The binder covers a mostly helical surface of a MarR family DNA-binding transcriptional regulator from Bacillota. Two stretches of the target's chain form this surface, mixing aromatic side chains with polar and charged ones.

Target sequence: MKNSSISINCLLFQLGLSRKKVQKWYESFLSNYGLNSSYVYVMEVIKDTGPCSLTSIANYLELERATVSPLLTRMERDGFIKRLPGKERRTMEVHLSEKGKGIIEEALVQLKEADKQLNDKLEGELQTIKSAIEKINNKM

The binder is an antibody Fv with a heavy and a light chain, each numbered sequentially.

Starting design: VH: QVQLVQSGGGLVKPGGSLRLSCAASGFTIGSYLMSWIRQAPGKGLEWVSDIYMTGSITEYADFVKGRLTISRDNVKNSMYLHMNSLRVEDTAVYYCARLIPIFNVWGQGTLVTVSA VL: EIVMTQSPGTLSLSPGETATLSCRASQMVNELAVAWYQQRRGQAPRLLIYGASNRYTDTPDRFRGSGSGTDFILTISRLEPEDFAVYYCQYGKVGSWTFGQGTKLEIK

Here is the predicted structure of the unmutated complex.
Amino acid sequence: MKNSSISINCLLFQLGLSRKKVQKWYESFLSNYGLNSSYVYVMEVIKDTGPCSLTSIANYLELERATVSPLLTRMERDGFIKRLPGKERRTMEVHLSEKGKGIIEEALVQLKEADKQLNDKLEGELQTIKSAIEKINNKM
Amino acid sequence: QVQLVQSGGGLVKPGGSLRLSCAASGFTIGSYLMSWIRQAPGKGLEWVSDIYMTGSITEYADFVKGRLTISRDNVKNSMYLHMNSLRVEDTAVYYCARLIPIFNVWGQGTLVTVSA
Amino acid sequence: EIVMTQSPGTLSLSPGETATLSCRASQMVNELAVAWYQQRRGQAPRLLIYGASNRYTDTPDRFRGSGSGTDFILTISRLEPEDFAVYYCQYGKVGSWTFGQGTKLEIK
């Protein structure tokens, strides 16, 4: 039944299913740190670029400001970031908190281990899969 | 081979002090969060403490605060539990553990006996 | 504080049978923070399952974790002699870890 179905075998359906499974996989390495994948993406941007605006984070992650704003509010509530006045009047910059600085490197180690174990689970095919996804992202 | 090798246990009187050691081989301890978990004779597992990669952030179970102190020396590839003001109820096997994704590597355990 | 309550306390079975071990949280929890450990007599605990259902490296396929919300199950199919041990469920995050009291799986 699955292999004979046109709609279920459609790439869109399969990517949606895979995204859900992959998300749960990586978040199983982050949940015991009080993190999810979105928190880590934001924190890594700040770690790599230094303090930056909501707009910069949104642009870097290819997200709308309306999506990023409540995310930053939750992260500040959870103690991972701080919002401080920027150099320009009425502007705000997003900084890692001391808690955020202490946890981000460990979180990145967790993601590297998650990749390693996923590759073992996929019998060494993870990079092949990532390359195929990169082709989609580049050609679409 | 990834291992955690423990030492430093023994018999002490109530109010006494002891230092437990946990040495890593096959990996660099400085890249990981580390923990202590204990098990009283015939009882279940009980979390004691966590220490972050640099040692600057530590967490303790409520029963422990003020008496047990976790520390690490990343140059010596080792972690420690400094135990003070010990009580009879602290009698347990103490395990060190590495956290990735969760407690995935455990030391062999060190018995601490507190009795008059 | 979240309490993890395991049942039964002791389960007596024979090799080849299927064991079902239960772990109930005192309130709803994120299943991605739930784990299961095996402890054989005289040994350190061994991680079996994390994220409620992910088998850790070298965990045999006969071990299966499931559940969400407050109710979590470890199922061990086709019991082998080495499977007769104590099993602990666990919930938590850095700074706040809780273990269940354990289920002893003993040979009948």

At the outset, the light chain lies mainly along target Lys24 to Tyr33, and the heavy chain mainly along target Gly102 to Glu113. All structures and outcomes here are computed predictions, with no experiment behind them.

## Heavy p.Pro101Met

Heavy Pro101, in CDR-H3, rests against target Phe29. What happens when p.Pro101Met replaces its ring with a long, flexible side chain?

Predicted affinity is much lower than for the starting design, which remains the running best. The mutant cannot be placed reliably on the target, so its contacts are unknown. Proline may hold the loop in shape while fitting a space that methionine cannot.

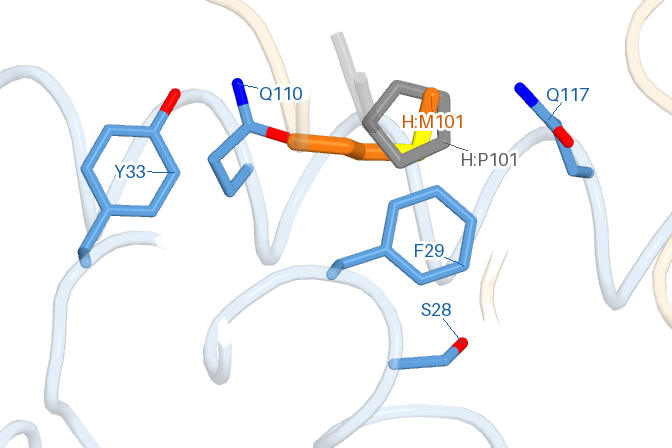
Heavy p.Pro101Met near target Phe29, Tyr33 and Gln110, with the old side chain gray, the new one orange and target residues blue. Each close-up shows one of several predicted models, with close polar atoms joined by dashes; the text counts only contacts that most of the models share.

## Light p.Tyr50Phe

Light Tyr50, a framework residue, lies against target Trp25, Ser28 and Phe29 and hydrogen-bonds to target Gln117. How does the complex respond when p.Tyr50Phe removes the hydroxyl?

The mutation is predicted to stabilize the complex, and this design becomes the running best. Phenylalanine keeps the packing and gives up the hydrogen bond. Nonpolar contact probably matters more on this aromatic patch, where a hydroxyl may not repay the cost of shedding water.

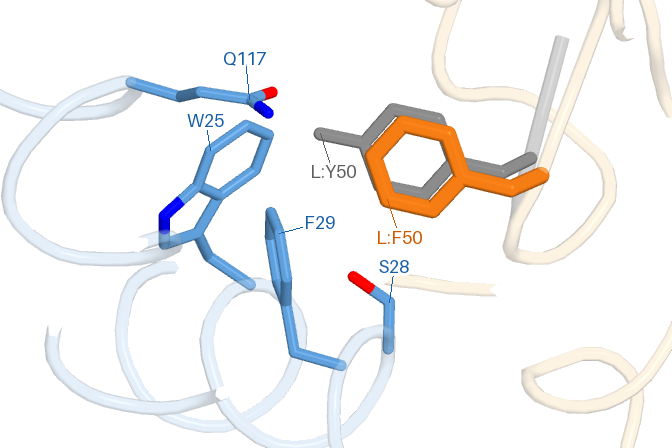
Light p.Tyr50Phe with target Trp25, Ser28, Phe29 and Gln117.

## Light p.Val94Tyr

In CDR-L3, light Val94 touches target Tyr33 and makes a backbone-to-backbone hydrogen bond with target Asn32. What does the aromatic ring of p.Val94Tyr do here?

Predicted affinity is far lower, and the mutation is dropped. No dependable binding geometry emerges. With the two backbones so close, there may be too little room for tyrosine.

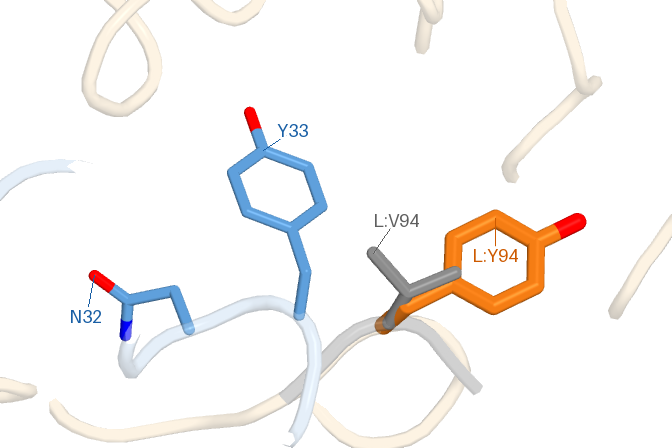
Light p.Val94Tyr beside target Asn32 and Tyr33.

## Light p.Trp97Asn

Light Trp97, also in CDR-L3, presses against target Asn32. What follows when p.Trp97Asn offers that residue a small polar partner?

The change is predicted to destabilize the complex severely and is discarded. The binder's placement is again uncertain. Tryptophan's broad ring plausibly supports both the contact and the loop around it.

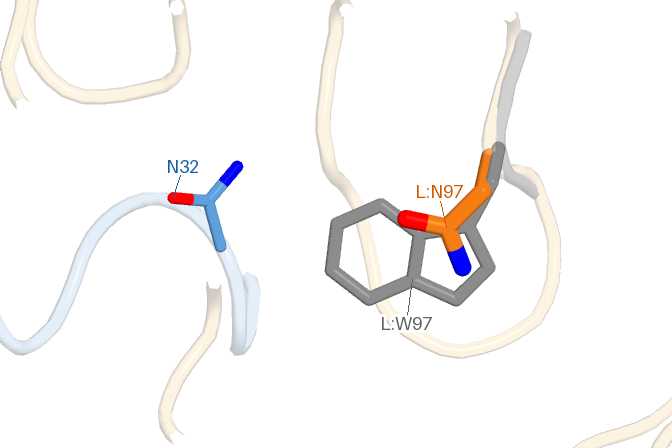
Light p.Trp97Asn near target Asn32, with the variant laid onto the earlier design's pose.

## Heavy p.Ser31Gln and p.Leu99Ile

Heavy Ser31, in CDR-H1, only grazes target Val109, while heavy Leu99, in CDR-H3, hydrogen-bonds through backbone to target Gln110. How do p.Ser31Gln and p.Leu99Ile fare together?

Predicted affinity is lower, so neither is kept. The new residues make the same contacts as the old, and heavy Tyr32 gains contact with target Val109. These contacts do not explain the decline, and neither mutation can be singled out.

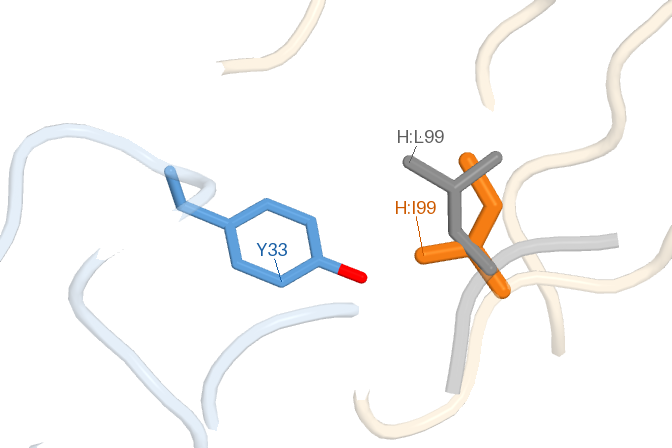
Heavy p.Leu99Ile with target Tyr33.

## Heavy p.Tyr52Arg

Heavy Tyr52, in CDR-H2, sits against target Gly102 and Ile103. What comes of introducing a positive charge with p.Tyr52Arg?

Predicted affinity is higher, making this the running best. Arginine leaves those partners to lie along target Glu106 and form a salt bridge with it, while heavy Tyr32 meets target Val109. Pairing with the acidic side chain is the likely benefit.

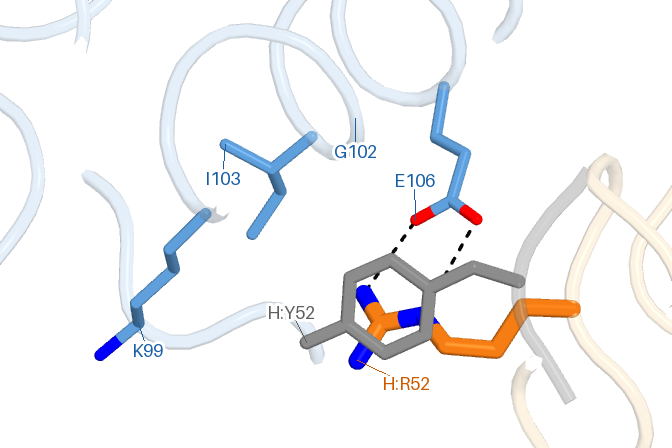
Heavy p.Tyr52Arg with target Lys99, Gly102, Ile103 and Glu106.

## Heavy p.Arg52Tyr and p.Leu99Pro

Heavy Arg52 now pairs with target Glu106, and heavy Leu99 just brushes target Tyr33 and Gln110. What if p.Arg52Tyr restores the tyrosine while p.Leu99Pro constrains CDR-H3?

The pair is predicted to destabilize the complex greatly, and the running best stands. Tyrosine contacts target Lys99, Gly102 and Ile103, and proline makes a backbone hydrogen bond to target Tyr33. The salt bridge disappears, as do the contacts of heavy Leu33 with target Tyr33 and Glu106. Losing the charge pair probably hurts, and proline may add strain.

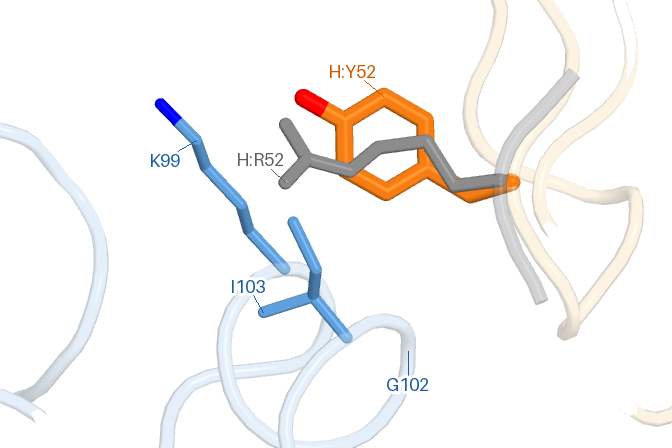
Heavy p.Arg52Tyr near target Lys99, Gly102 and Ile103, with the old binder laid onto the new pose.

## Light p.Phe50Thr

Light Phe50 covers target Trp25, Ser28 and Phe29. How does the smaller, hydroxyl-bearing side chain of p.Phe50Thr suit this patch?

Predicted affinity is much lower, and phenylalanine stays. Threonine makes only a glancing contact with target Ser28. It seems too short and polar to cover the target's aromatic surface.

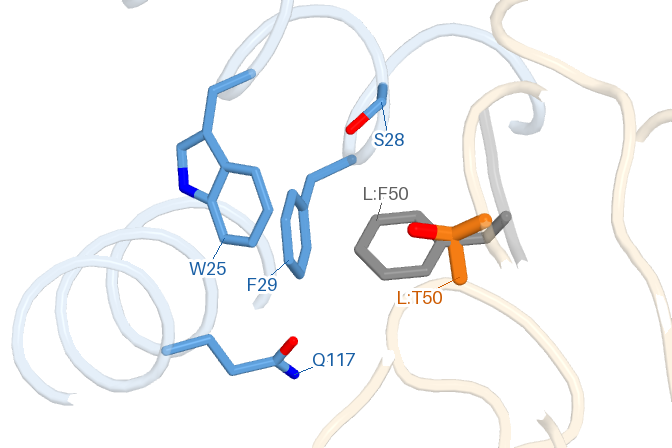
Light p.Phe50Thr with target Trp25, Ser28, Phe29 and Gln117.

## Heavy p.Ile100Arg and light p.Lys93Glu

Heavy Ile100, in CDR-H3, touches target Val109 and Glu113, and light Lys93, in CDR-L3, touches target Asn32. What is the effect of changing both charges with heavy p.Ile100Arg and light p.Lys93Glu?

Predicted affinity is essentially unchanged, and neither mutation is carried forward. Both residues keep their partners, but arginine forms no salt bridge with target Glu113. Heavy Pro101 gains a backbone hydrogen bond to target Tyr33, while heavy Tyr32 and Met53 lose target Val109. Both positions may tolerate the change, or opposing effects may cancel.

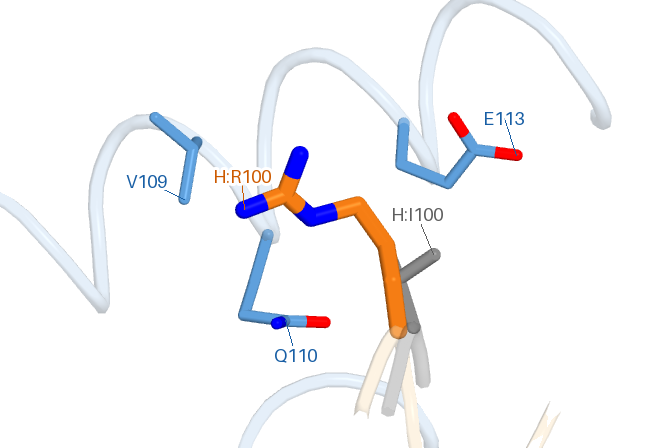
Heavy p.Ile100Arg with target Val109, Gln110 and Glu113.

## Light p.Leu32Ile and p.Gly92Gln

Light Leu32, in CDR-L1, leans on target Glu27 and Ser28, and the backbone of light Gly92, in CDR-L3, hydrogen-bonds to target Asn32. What do p.Leu32Ile and p.Gly92Gln do in combination?

They are predicted to destabilize the complex sharply and are set aside. The model finds no trustworthy arrangement. Glutamine could crowd the close approach that glycine allows, but isoleucine's different branching could also be responsible.

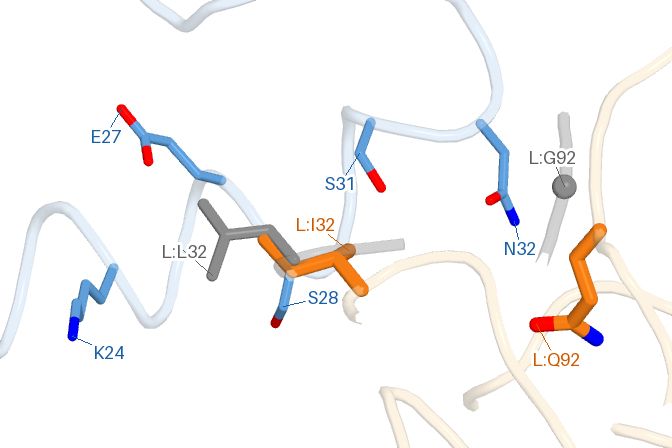
Light p.Leu32Ile and p.Gly92Gln with target Glu27, Ser28, Ser31 and Asn32.

## Light p.Ala33Ser and p.Phe50Ile

Light Ala33, in CDR-L1, touches target Ser31 and has a backbone hydrogen bond to target Asn32. Light Phe50 still covers target Trp25, Ser28 and Phe29. Where do p.Ala33Ser and p.Phe50Ile take the design?

Predicted affinity is higher, and both enter the running best. Serine keeps the backbone bond and adds a hydrogen bond to target Ser31. Isoleucine loses target Trp25 but retains Ser28 and Phe29. Nearby, light Tyr56 reaches target Phe29, and light Arg55 makes a backbone hydrogen bond to target Lys121.

Isoleucine is larger and more hydrophobic than threonine, which may explain why it can replace the ring. The gain belongs to the pair, since neither mutation is tried alone.

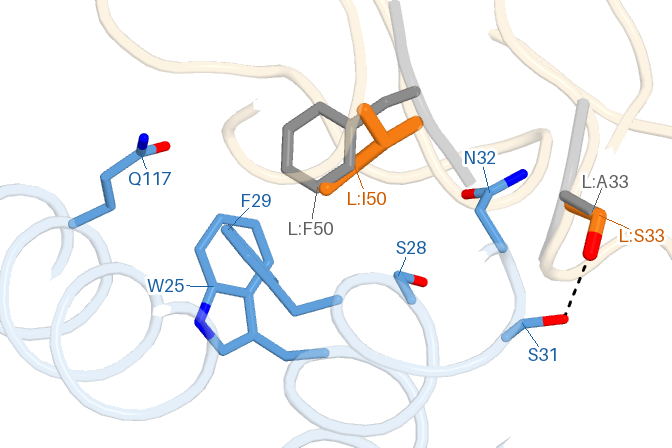
Light p.Phe50Ile and p.Ala33Ser with target Trp25, Ser28, Phe29, Ser31 and Asn32.

## Heavy p.Pro101Gly

Heavy Pro101 now both contacts target Phe29 and makes a backbone hydrogen bond to target Tyr33. What happens when p.Pro101Gly removes the side chain altogether?

A large destabilization is predicted, so proline remains. Glycine forms backbone hydrogen bonds to target Asn32 and Gln110 but loses Phe29, and heavy Met53 slips off target Glu105 and Val109. Taken with the methionine result, this suggests that the loop needs proline's compact rigidity.

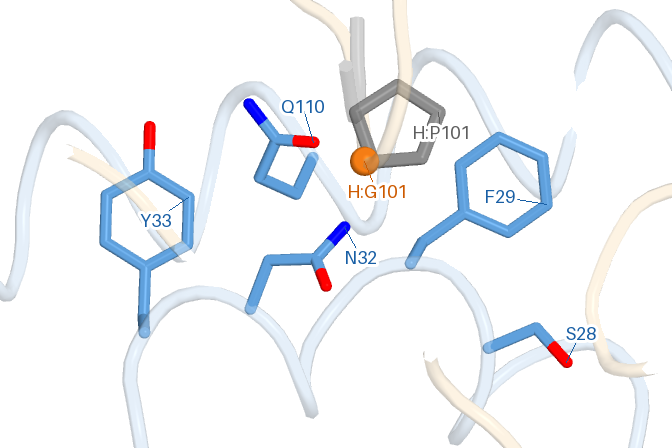
Heavy p.Pro101Gly with target Phe29, Asn32, Tyr33 and Gln110.

## Light p.Ser33Ala and p.Val94Ala

Light Ser33 hydrogen-bonds to target Ser31 and Asn32, while light Val94 bonds to the backbone of target Asn32 and touches target Tyr33. What results from trimming both with p.Ser33Ala and p.Val94Ala?

Predicted affinity is lower, leaving the running best unchanged. The backbone bonds and the Tyr33 contact survive, but light positions 30 and 33 both lose hydrogen bonds to target Ser31. That loss may account for the decline, although the smaller side chain at light 94 could contribute.

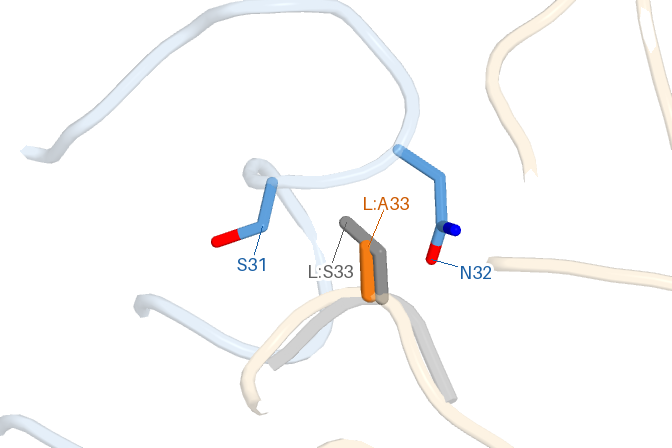
Light p.Ser33Ala with target Ser31 and Asn32.

## Heavy p.Ile100Leu

Heavy Ile100 now lies against target Glu113. What does shifting its branch point with p.Ile100Leu do?

The mutation is predicted to stabilize the complex and joins the running best. Leucine keeps the same partner, while hydrogen bonds from heavy Leu99 to target Gln110 and from light Ser53 to target Lys24 disappear. The contacts do not explain the gain, though leucine may fit the loop more comfortably.

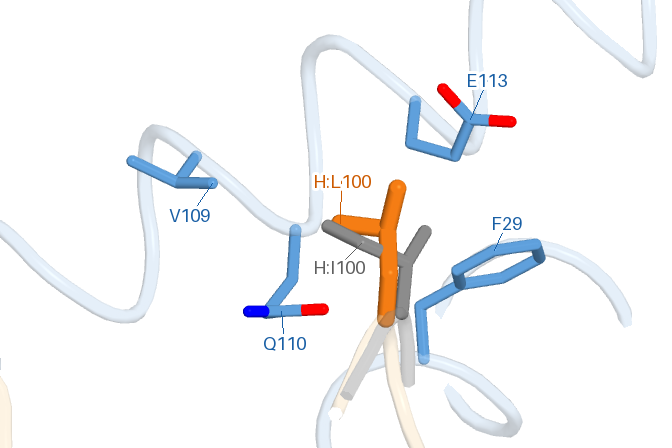
Heavy p.Ile100Leu with target Phe29, Val109, Gln110 and Glu113.

## What the target wants

The best design overall carries heavy p.Tyr52Arg and p.Ile100Leu with light p.Ala33Ser and p.Tyr50Ile. Its predicted affinity is far higher than that of the starting design, and its interface is modelled with confidence.

Final design: VH: QVQLVQSGGGLVKPGGSLRLSCAASGFTIGSYLMSWIRQAPGKGLEWVSDIRMTGSITEYADFVKGRLTISRDNVKNSMYLHMNSLRVEDTAVYYCARLLPIFNVWGQGTLVTVSA VL: EIVMTQSPGTLSLSPGETATLSCRASQMVNELSVAWYQQRRGQAPRLLIIGASNRYTDTPDRFRGSGSGTDFILTISRLEPEDFAVYYCQYGKVGSWTFGQGTKLEIK

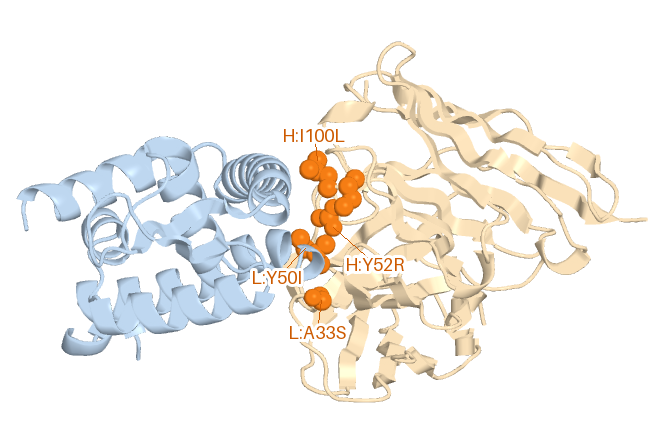
The whole final complex, with the target pale blue, the binder pale orange and side chains that differ from the start shown as orange spheres.

On the heavy chain, the predictions favor arginine at 52 to pair with target Glu106, leucine at 100 against target Glu113, and proline at 101 against target Phe29. On the light chain, they favor a sizeable hydrophobic residue at 50 over target Ser28 and Phe29, with isoleucine there accompanied by serine at 33 bonding to target Ser31. Around target Asn32, they favor keeping the backbone hydrogen bonds of light Gly92 and Val94 and the broad ring of light Trp97.

The predictions argue against methionine or glycine at heavy 101, a short polar residue at light 50 or 97, and a bulky ring at light 94. Changes at heavy 99 and light 92 also call for caution, although they are tried only alongside other mutations.